# Substitutions in a nanobody designed against an Eisenbergiella tayi TetR domain

A binder at this site must cover hydrophobic helical side chains while accommodating the glutamates, glutamines and loop lysine around them, polar groups that are costly to bury without partners. The target is the transcriptional regulator TetR C-terminal Firmicutes type domain-containing protein of Eisenbergiella tayi. All structures and binding outcomes here are computational estimates, and none has been measured.

Target sequence: MFRIYSEHQNGKFYLSPYTDIMIDNDKLLIRQTLFNCIIKINCKPAWAQELLELLYMGVGEQVLLAYFKQNMSAEEAQKTVNNWLRMGVLE

Starting nanobody: QVQLQESGGGLVQAGGSLRLSCTASGRTFSILVMGWFRQAPGKDREFVAAIGRYGVSLDNAGSVKGRFTISRDNAKNTVYLQMNSLKPEDTAVYYCAAITRGNRDPYSDFNYWGQGTQVTVSS

Here is the predicted structure of the unmutated complex.
């Protein structure tokens, strides 16, 4: 299956295996190791830990968007999911 | 392999409060998220709130924003829904639900459900 840069693939979202993760007290850093892209999110460790655990197991769009909406609008949350797909961070 | 039991439902006057409880048993280590849905007569089941194992809470859409608070007691494998400023529109069966490891449904995250508890808010 190709990793595709689309808004939705039906079913569940997964964290790409080609990522390196760092969580500290005020941020989550994700490096996409194939394309060497870096994402930084200001967040608490609990938010990052729960999000990543769900993405390792696979999580549906509603729950994923609910996590992003903790700190942004519904429109911004959708754009974030789309961007992470486009950057190869989500699959 | 996971069982969820709700309690705390009942009849309450508008403006009042109720606290729902849901206790998990069985393979509780597999539980990633616990939460609440509700279903009013003739309507689709609606997400209310959820909370993950590290304490991150997920609020529902604006209809309950600010009035309902979810919390959990990890030692008791129990989650609570504190419902304040209740309105007749909150009348529904409230279901506890969980997301667990090993869920094989590609289109649904919540794979274990309680039997539901009735909440009735009189005007």
């Amino acid at each position: 299956m190709f990793r595709i840069y689309s808004e939705h693939q039906n079913g569940k979202f997964y964290l790409s295996p080609y990522t390196d993760i760092m969580i500290d007290n005020d941020k989550l850093l994700i490096r996409q190791t194939l394309f060497n892209c870096i994402i930084k999110i200001n967040c608490k460790p609990a938010w990052a830990q729960e999000l990543l655990e769900l993405l390792y197991m696979g999580v549906g769009e509603q729950v994923l968007l609910a996590y992003f909406k903790q700190n942004m609008s519904a429109e911004e949350a959708q754009k974030t999911v789309n961007n992470w797909l486009r950057m190869g961070v989500l699959e | 392999q996971v069982q969820l039991q709700e309690s705390g439902g009942g009849l309450v006057q508008a403006g009042g409060s109720l606290r729902l409880s849901c206790t998990a048993s069985g393979r509780t280590f597999s539980i990633l998220v616990m939460g609440w849905f509700r279903q009013a007569p003739g309507k689709d089941r609606e997400f209310v709130a959820a909370i993950g194992r590290y304490g991150v809470s997920l609020d529902n859409a604006g209809s309950v924003k600010g009035r309902f608070t979810i919390s959990r007691d990890n030692a008791k494998n129990t989650v609570y829904l504190q419902m304040n400023s209740l309105k007749p529109e909150d009348t529904a069966v409230y279901y506890c639900a969980a997301i667990t490891r090993g869920n094989r449904d590609p289109y649904s995250d919540f794979n274990y459900w309680g039997q539901g508890t009735q909440v009735t808010v009189s005007s």

Numbering is sequential along each chain and follows no antibody scheme. Substituted residues belong to the nanobody, and the residues they contact belong to the target. Each mutant is made from and compared with the current lead, initially the starting nanobody.

(1) Proline 106 to glutamine changes a CDR3 residue that only grazes target Gly11 and Lys12. The mutant is predicted to bind more weakly. So little contact hardly explains the loss, but the proline ring may help to shape the loop.

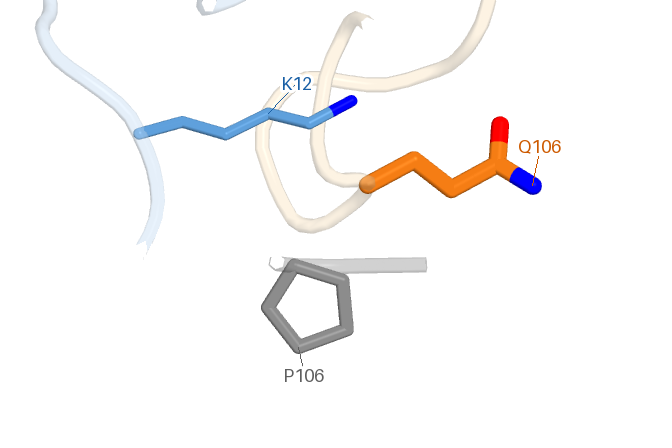
Proline 106 to glutamine near target Lys12, overlaid on the earlier pose, with the old side chain gray, the new one orange and the target blue. Only one of the repeated predictions is pictured each time, with dashes for its possible hydrogen bonds; the discussion ignores those that don't recur across predictions.

(2) Arginine 101 to tyrosine is combined with aspartate 109 to lysine in CDR3. Arg101 forms a salt bridge with target Glu53, while Asp109 forms one with Lys12, rests on Val59 and Val63, and hydrogen-bonds to the Gly60 backbone. Predicted binding is reduced. Both substitutions remove a complementary charge, so either could be responsible.

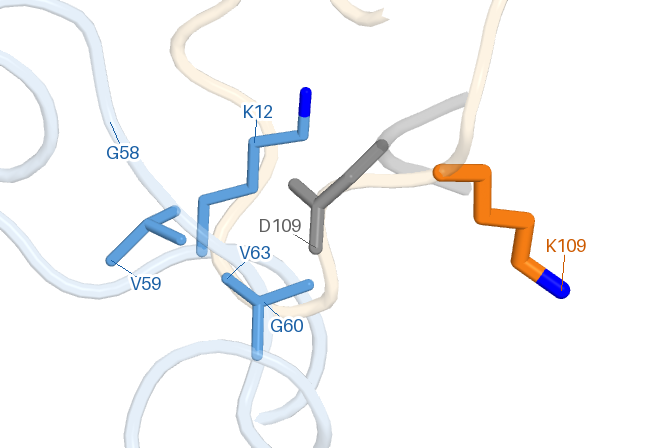
Aspartate 109 to lysine, overlaid on the earlier pose, with target Lys12, Val59, Gly60 and Val63.

(3) Valine 33 to threonine in CDR1 and isoleucine 99 to leucine in CDR3 alter residues lying against target Leu54 and Val63, respectively. The pair comes out behind in the prediction. These hydrophobic contacts may be sensitive to an added hydroxyl, a shifted branch point or both.

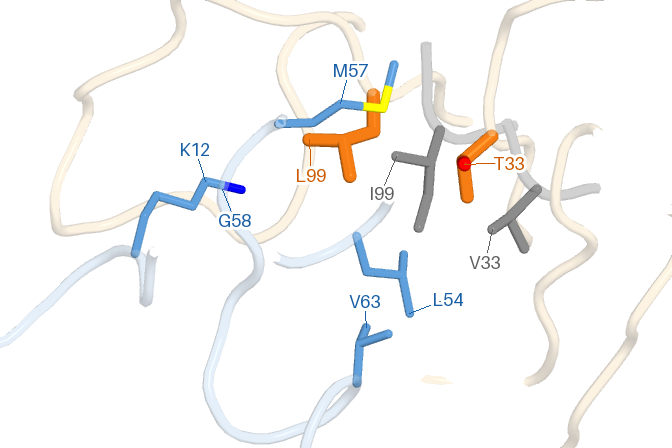
Valine 33 to threonine and isoleucine 99 to leucine, with target Leu54, Met57 and Val63.

(4) Proline 106 to asparagine places a shorter amide at the position skimming target Gly11 and Lys12. Predicted affinity is lower. Neither amide restrains the backbone as proline does, which could account for both results.

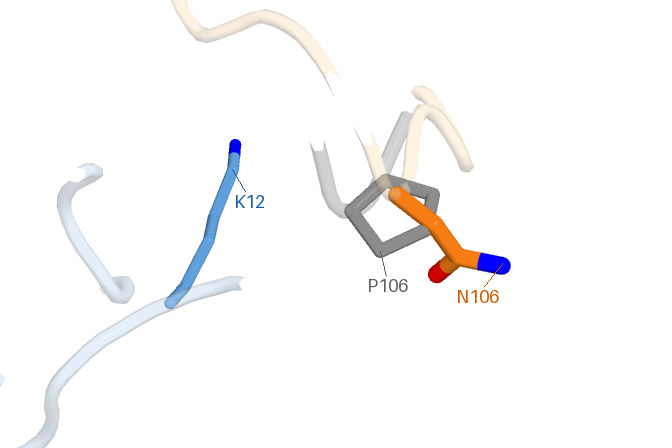
Proline 106 to asparagine, overlaid on the earlier pose, with target Lys12.

(5) Aspartate 105 to glutamate accompanies phenylalanine 110 to tryptophan in CDR3. Asp105 makes a backbone hydrogen bond to target Lys12, and Phe110 just reaches Val63. The mutant is predicted to bind more tightly and becomes the current lead. Glu105 keeps the bond, Trp110 settles against Val63, and nanobody Tyr107 gains a backbone-to-backbone hydrogen bond with target Asn10. The larger ring plausibly covers the valine better, although neither substitution is tested alone.

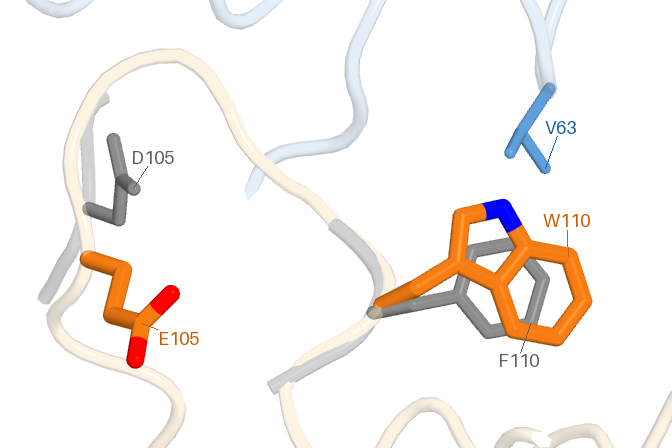
Aspartate 105 to glutamate and phenylalanine 110 to tryptophan, with target Val63.

(6) Glycine 52 to histidine and tyrosine 54 to histidine both fall in CDR2. Gly52 lightly touches target Glu50 and Tyr67, while Tyr54 covers Ala46, Gln49 and Glu50 and makes a backbone hydrogen bond to Glu50. Predicted binding is sharply reduced. Histidine may crowd position 52, cover less of the helix from position 54, or both.

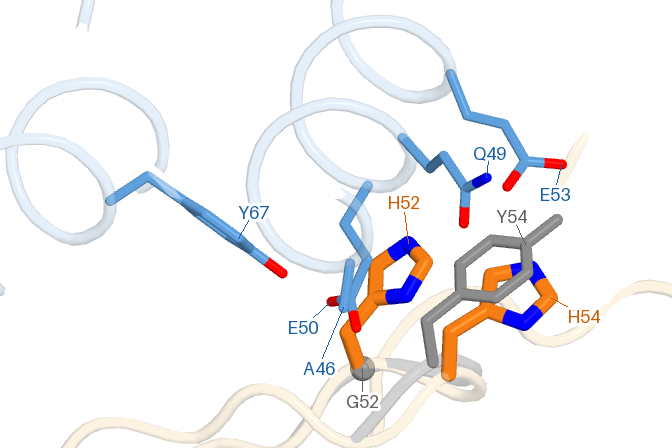
Glycine 52 and tyrosine 54 to histidine, overlaid on the earlier pose, with target Ala46, Gln49, Glu50 and Tyr67.

(7) Valine 33 to alanine is paired with serine 108 to asparagine in CDR3. Val33 meets target Leu54, and Ser108 makes a backbone hydrogen bond to Lys12. This mutant falls behind the current lead in the prediction. Alanine may leave a gap beside Leu54, or asparagine may disturb the loop near Lys12.

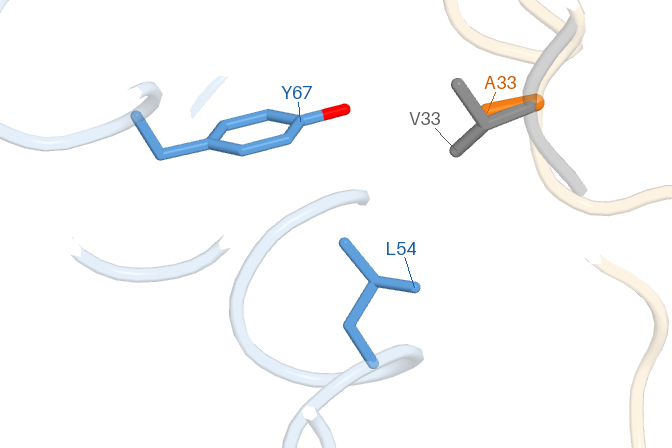
Valine 33 to alanine, overlaid on the earlier pose, with target Leu54 and Tyr67.

(8) Valine 56 to threonine in CDR2 comes with tyrosine 107 to aspartate in CDR3. Val56 contacts target Ala46, Trp47, Glu50 and Tyr67, with a backbone hydrogen bond to Glu50. Tyr107 lies along Asn10 and Gly11 and bonds to the Asn10 backbone. Predicted affinity is much higher, and both substitutions are carried forward. Thr56 retains the backbone bond and the Tyr67 contact while adding a side-chain hydrogen bond to Glu50. Asp107 has no stable contact, and nanobody Arg53 loses its salt bridge with target Glu53. A hydroxyl partner for the Glu50 carboxylate is an attractive explanation, but position 107 may also contribute.

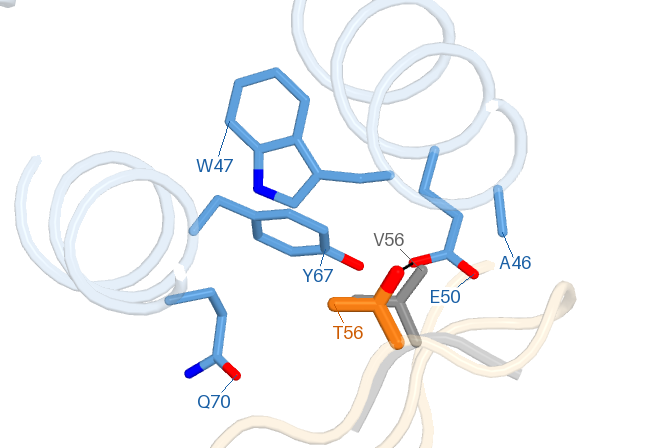
Valine 56 to threonine, with target Ala46, Trp47, Glu50 and Tyr67.

(9) Aspartate 109 to serine shortens a residue that, in the current lead, contacts target Val59 and Val63 and hydrogen-bonds to the Gly60 backbone. The mutant is predicted to bind far more weakly. A carboxylate probably suits this backbone site in a way that neither serine nor the earlier lysine can.

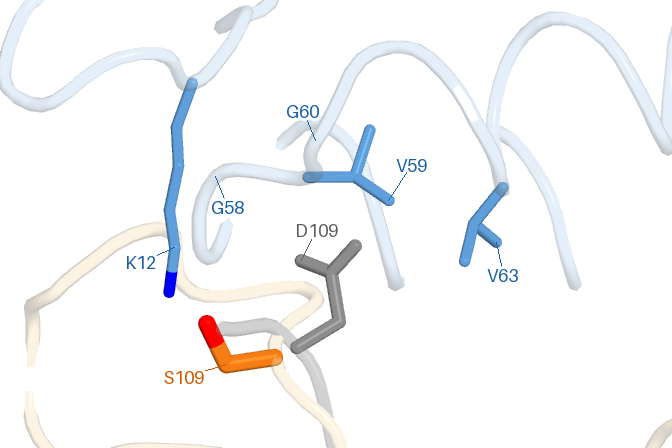
Aspartate 109 to serine, overlaid on the earlier pose, with target Val59, Gly60 and Val63.

(10) Threonine 56 to glycine and leucine 58 to alanine trim CDR2. Thr56 bonds to target Glu50 and touches Tyr67, while Leu58 rests against Ala66, Tyr67 and Gln70. Predicted binding is greatly reduced, perhaps through loss of the hydroxyl, the hydrophobic cover around Tyr67, or both.

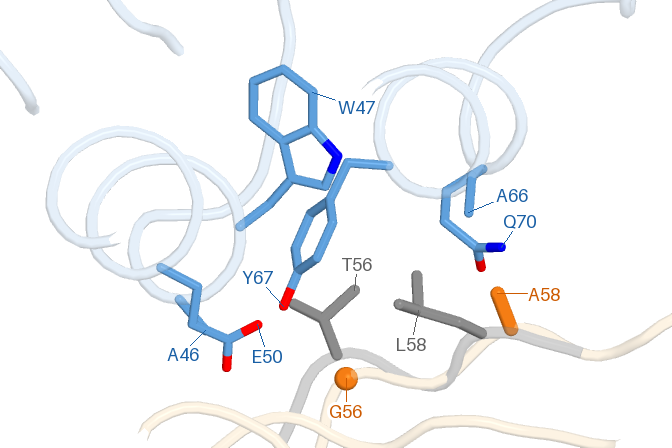
Threonine 56 to glycine and leucine 58 to alanine, overlaid on the earlier pose, with target Glu50, Ala66 and Tyr67.

(11) Threonine 56 to valine is combined with aspartate 107 to phenylalanine. Thr56 hydrogen-bonds to target Glu50, whereas Asp107 has no consistent partner. The mutant comes out far behind in the prediction. Val56 recovers its earlier packing without the side-chain bond, and Phe107 engages Asn10 and Gly11 as tyrosine did. This near reversal of mutant 8 supports a role for the hydroxyl, though the two positions again change together.

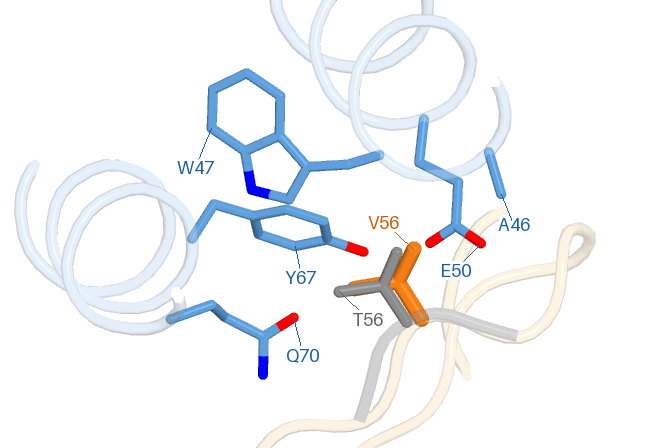
Threonine 56 to valine, with target Ala46, Trp47, Glu50 and Tyr67.

(12) Tyrosine 54 to aspartate replaces a residue that now spans target Ala46, Gln49, Glu50 and Glu53, hydrogen-bonding to Glu53 and, through its backbone, to Glu50. Predicted affinity is much lower. The likely cause is the exchange of a broad ring for a negative charge beside two glutamates.

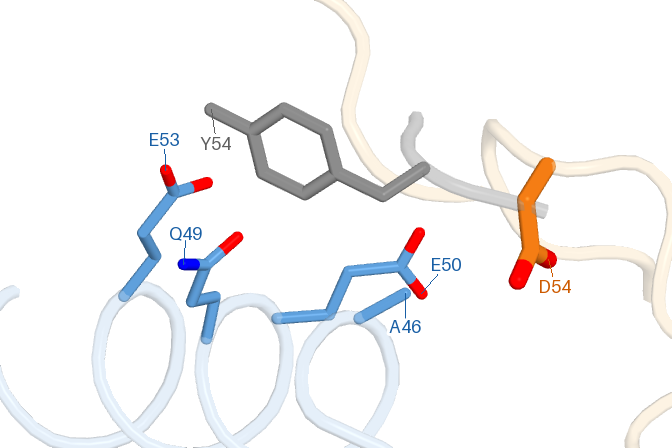
Tyrosine 54 to aspartate, with target Ala46, Gln49, Glu50 and Glu53.

(13) Glycine 52 to arginine and arginine 53 to lysine change CDR2 residues with only glancing contacts, Gly52 with target Glu50 and Tyr67, and Arg53 with Glu50 and Glu53. The mutant is predicted to bind much more weakly. Added positive charge might seem to suit this acidic patch, but position 52 may lack room for it, and the lysine could also matter.

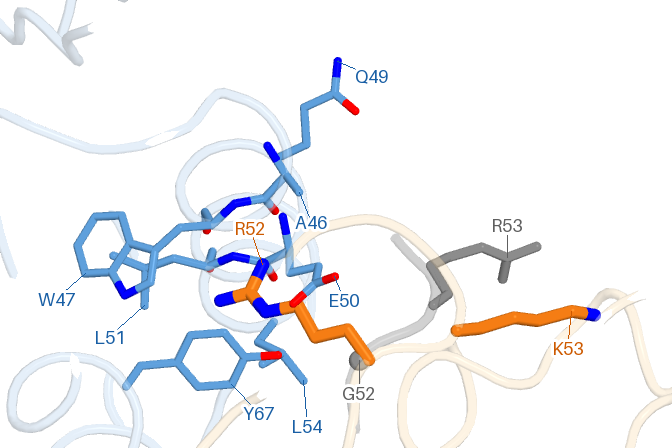
Glycine 52 to arginine and arginine 53 to lysine, overlaid on the earlier pose, with target Glu50, Leu54 and Tyr67.

(14) Tyrosine 54 to valine and leucine 58 to aspartate alter the ring beside target Glu50 and Glu53 and the side chain against Ala66, Tyr67 and Gln70. Predicted binding is strongly reduced. Val54 contacts Ala46, Trp47 and Glu50 and keeps its backbone bond, but Asp58 finds no lasting partner. Nanobody Gly55 and Thr56 lose their bonds to Glu50. Elsewhere, nanobody Phe47 meets target Gln62, and Gly52 and Arg53 gain backbone bonds to Gln70 and Glu50, respectively. The interface appears to shift, with new contacts that do not repay the losses.

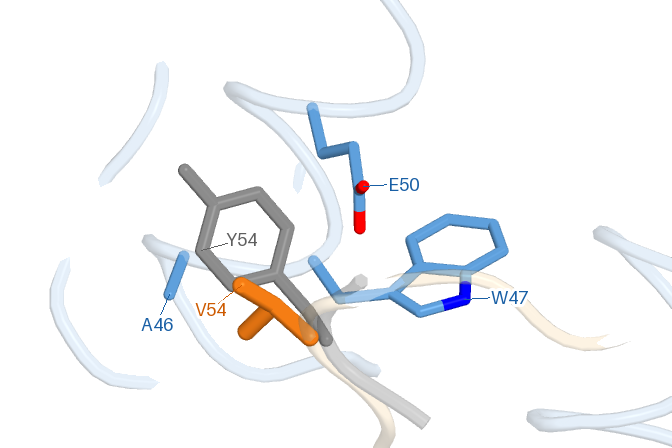
Tyrosine 54 to valine, with the earlier nanobody overlaid on the new pose beside target Ala46, Trp47 and Glu50.

(15) Glycine 52 to serine and tyrosine 54 to histidine revisit the glycine near target Glu50 and Tyr67 and the ring bonded to Glu53. The prediction puts this mutant far behind. Even serine may be too large at position 52, but histidine alone could also explain the result.

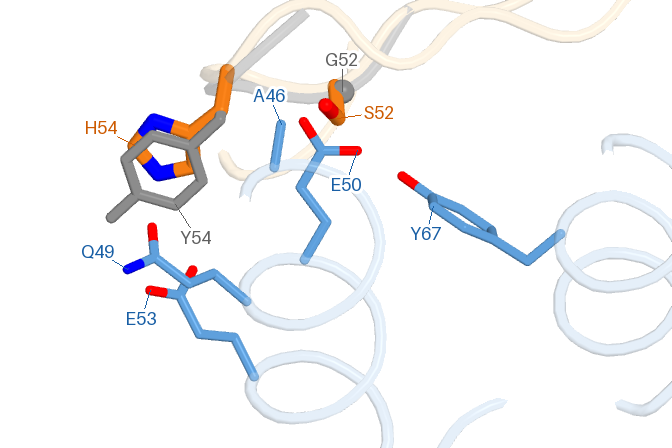
Glycine 52 to serine and tyrosine 54 to histidine, overlaid on the earlier pose, with target Glu50, Glu53 and Tyr67.

(16) Threonine 100 to lysine changes a CDR3 residue that merely brushes target Met57. Predicted affinity is far lower. That marginal contact does not explain the loss, which may reflect a change in loop shape.

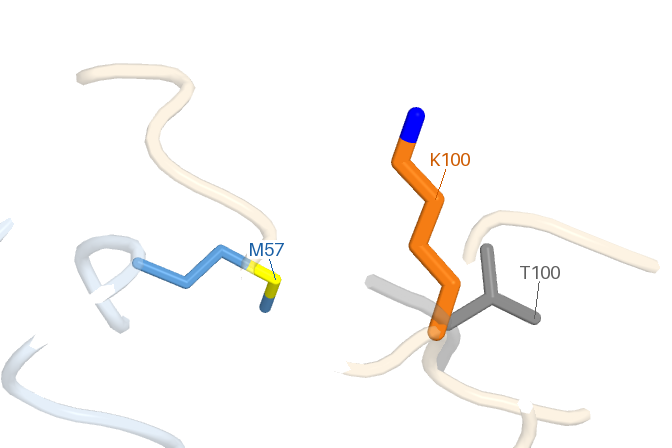
Threonine 100 to lysine, overlaid on the earlier pose, with target Met57.

(17) Phenylalanine 29 to serine changes a CDR1 residue with no persistent target contact. Predicted binding is improved, and the mutant becomes the current lead. Ser29 has no stable partner either, so the contacts leave this gain unexplained.

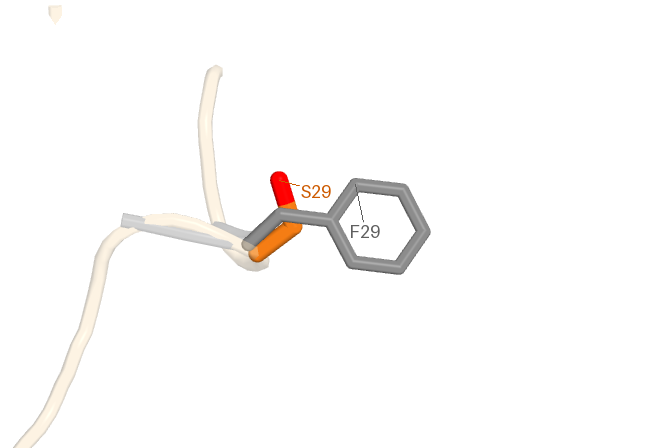
Phenylalanine 29 to serine, with no target residue close enough to be drawn.

(18) Tryptophan 110 to valine replaces the CDR3 ring resting on target Val63. The mutant is predicted to bind far more weakly. Valine is probably too short to cover a residue that even phenylalanine scarcely reaches.

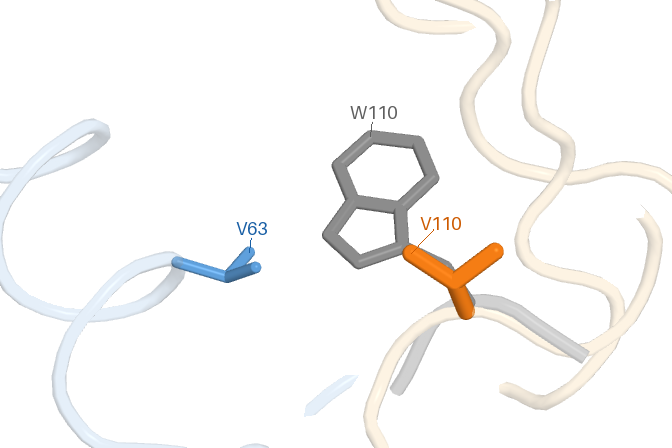
Tryptophan 110 to valine, overlaid on the earlier pose, with target Val63.

The best design overall is mutant 17, whose predicted affinity is much higher than that of the starting nanobody and whose interface is modelled with confidence. It carries Ser29, Thr56, Glu105, Asp107 and Trp110.

Final nanobody: QVQLQESGGGLVQAGGSLRLSCTASGRTSSILVMGWFRQAPGKDREFVAAIGRYGTSLDNAGSVKGRFTISRDNAKNTVYLQMNSLKPEDTAVYYCAAITRGNREPDSDWNYWGQGTQVTVSS

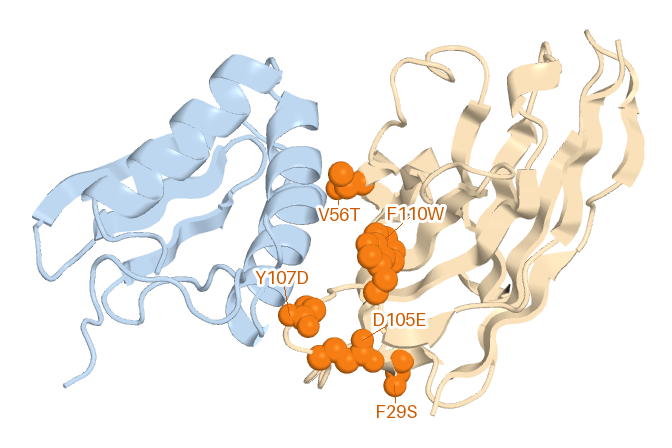
The final complex, with the target pale blue, the nanobody pale orange and side chains that differ from the start as orange spheres.

The predictions favor a CDR2 that surrounds target Glu50 with hydrogen bonds, from the backbone of positions 54 to 56 and from a small hydroxyl-bearing side chain, Thr56, which in the final model also bonds to the target Trp47 backbone. On either side, they favor an aromatic donor, Tyr54, reaching target Glu53, and a hydrophobic Leu58 against target Ala66 and Tyr67. In CDR3, they favor the Asp109 carboxylate at the target Gly60 backbone and the large Trp110 ring on target Val63. Nanobody Leu32, Val33 and Ile99 supply aliphatic cover for target Leu54, Met57 and Val63, while nanobody Arg101 pairs with target Glu53.

On the nanobody, the predictions argue most directly against an acid at 54, serine at 109, a small side chain at 110, lysine at 100 and amides in place of Pro106. Enlarging Gly52 or altering Val33 or Leu58 also looks unfavorable, though only paired substitutions show this. Positions with little or no target contact still matter, as the computed preference for serine over phenylalanine at 29 illustrates.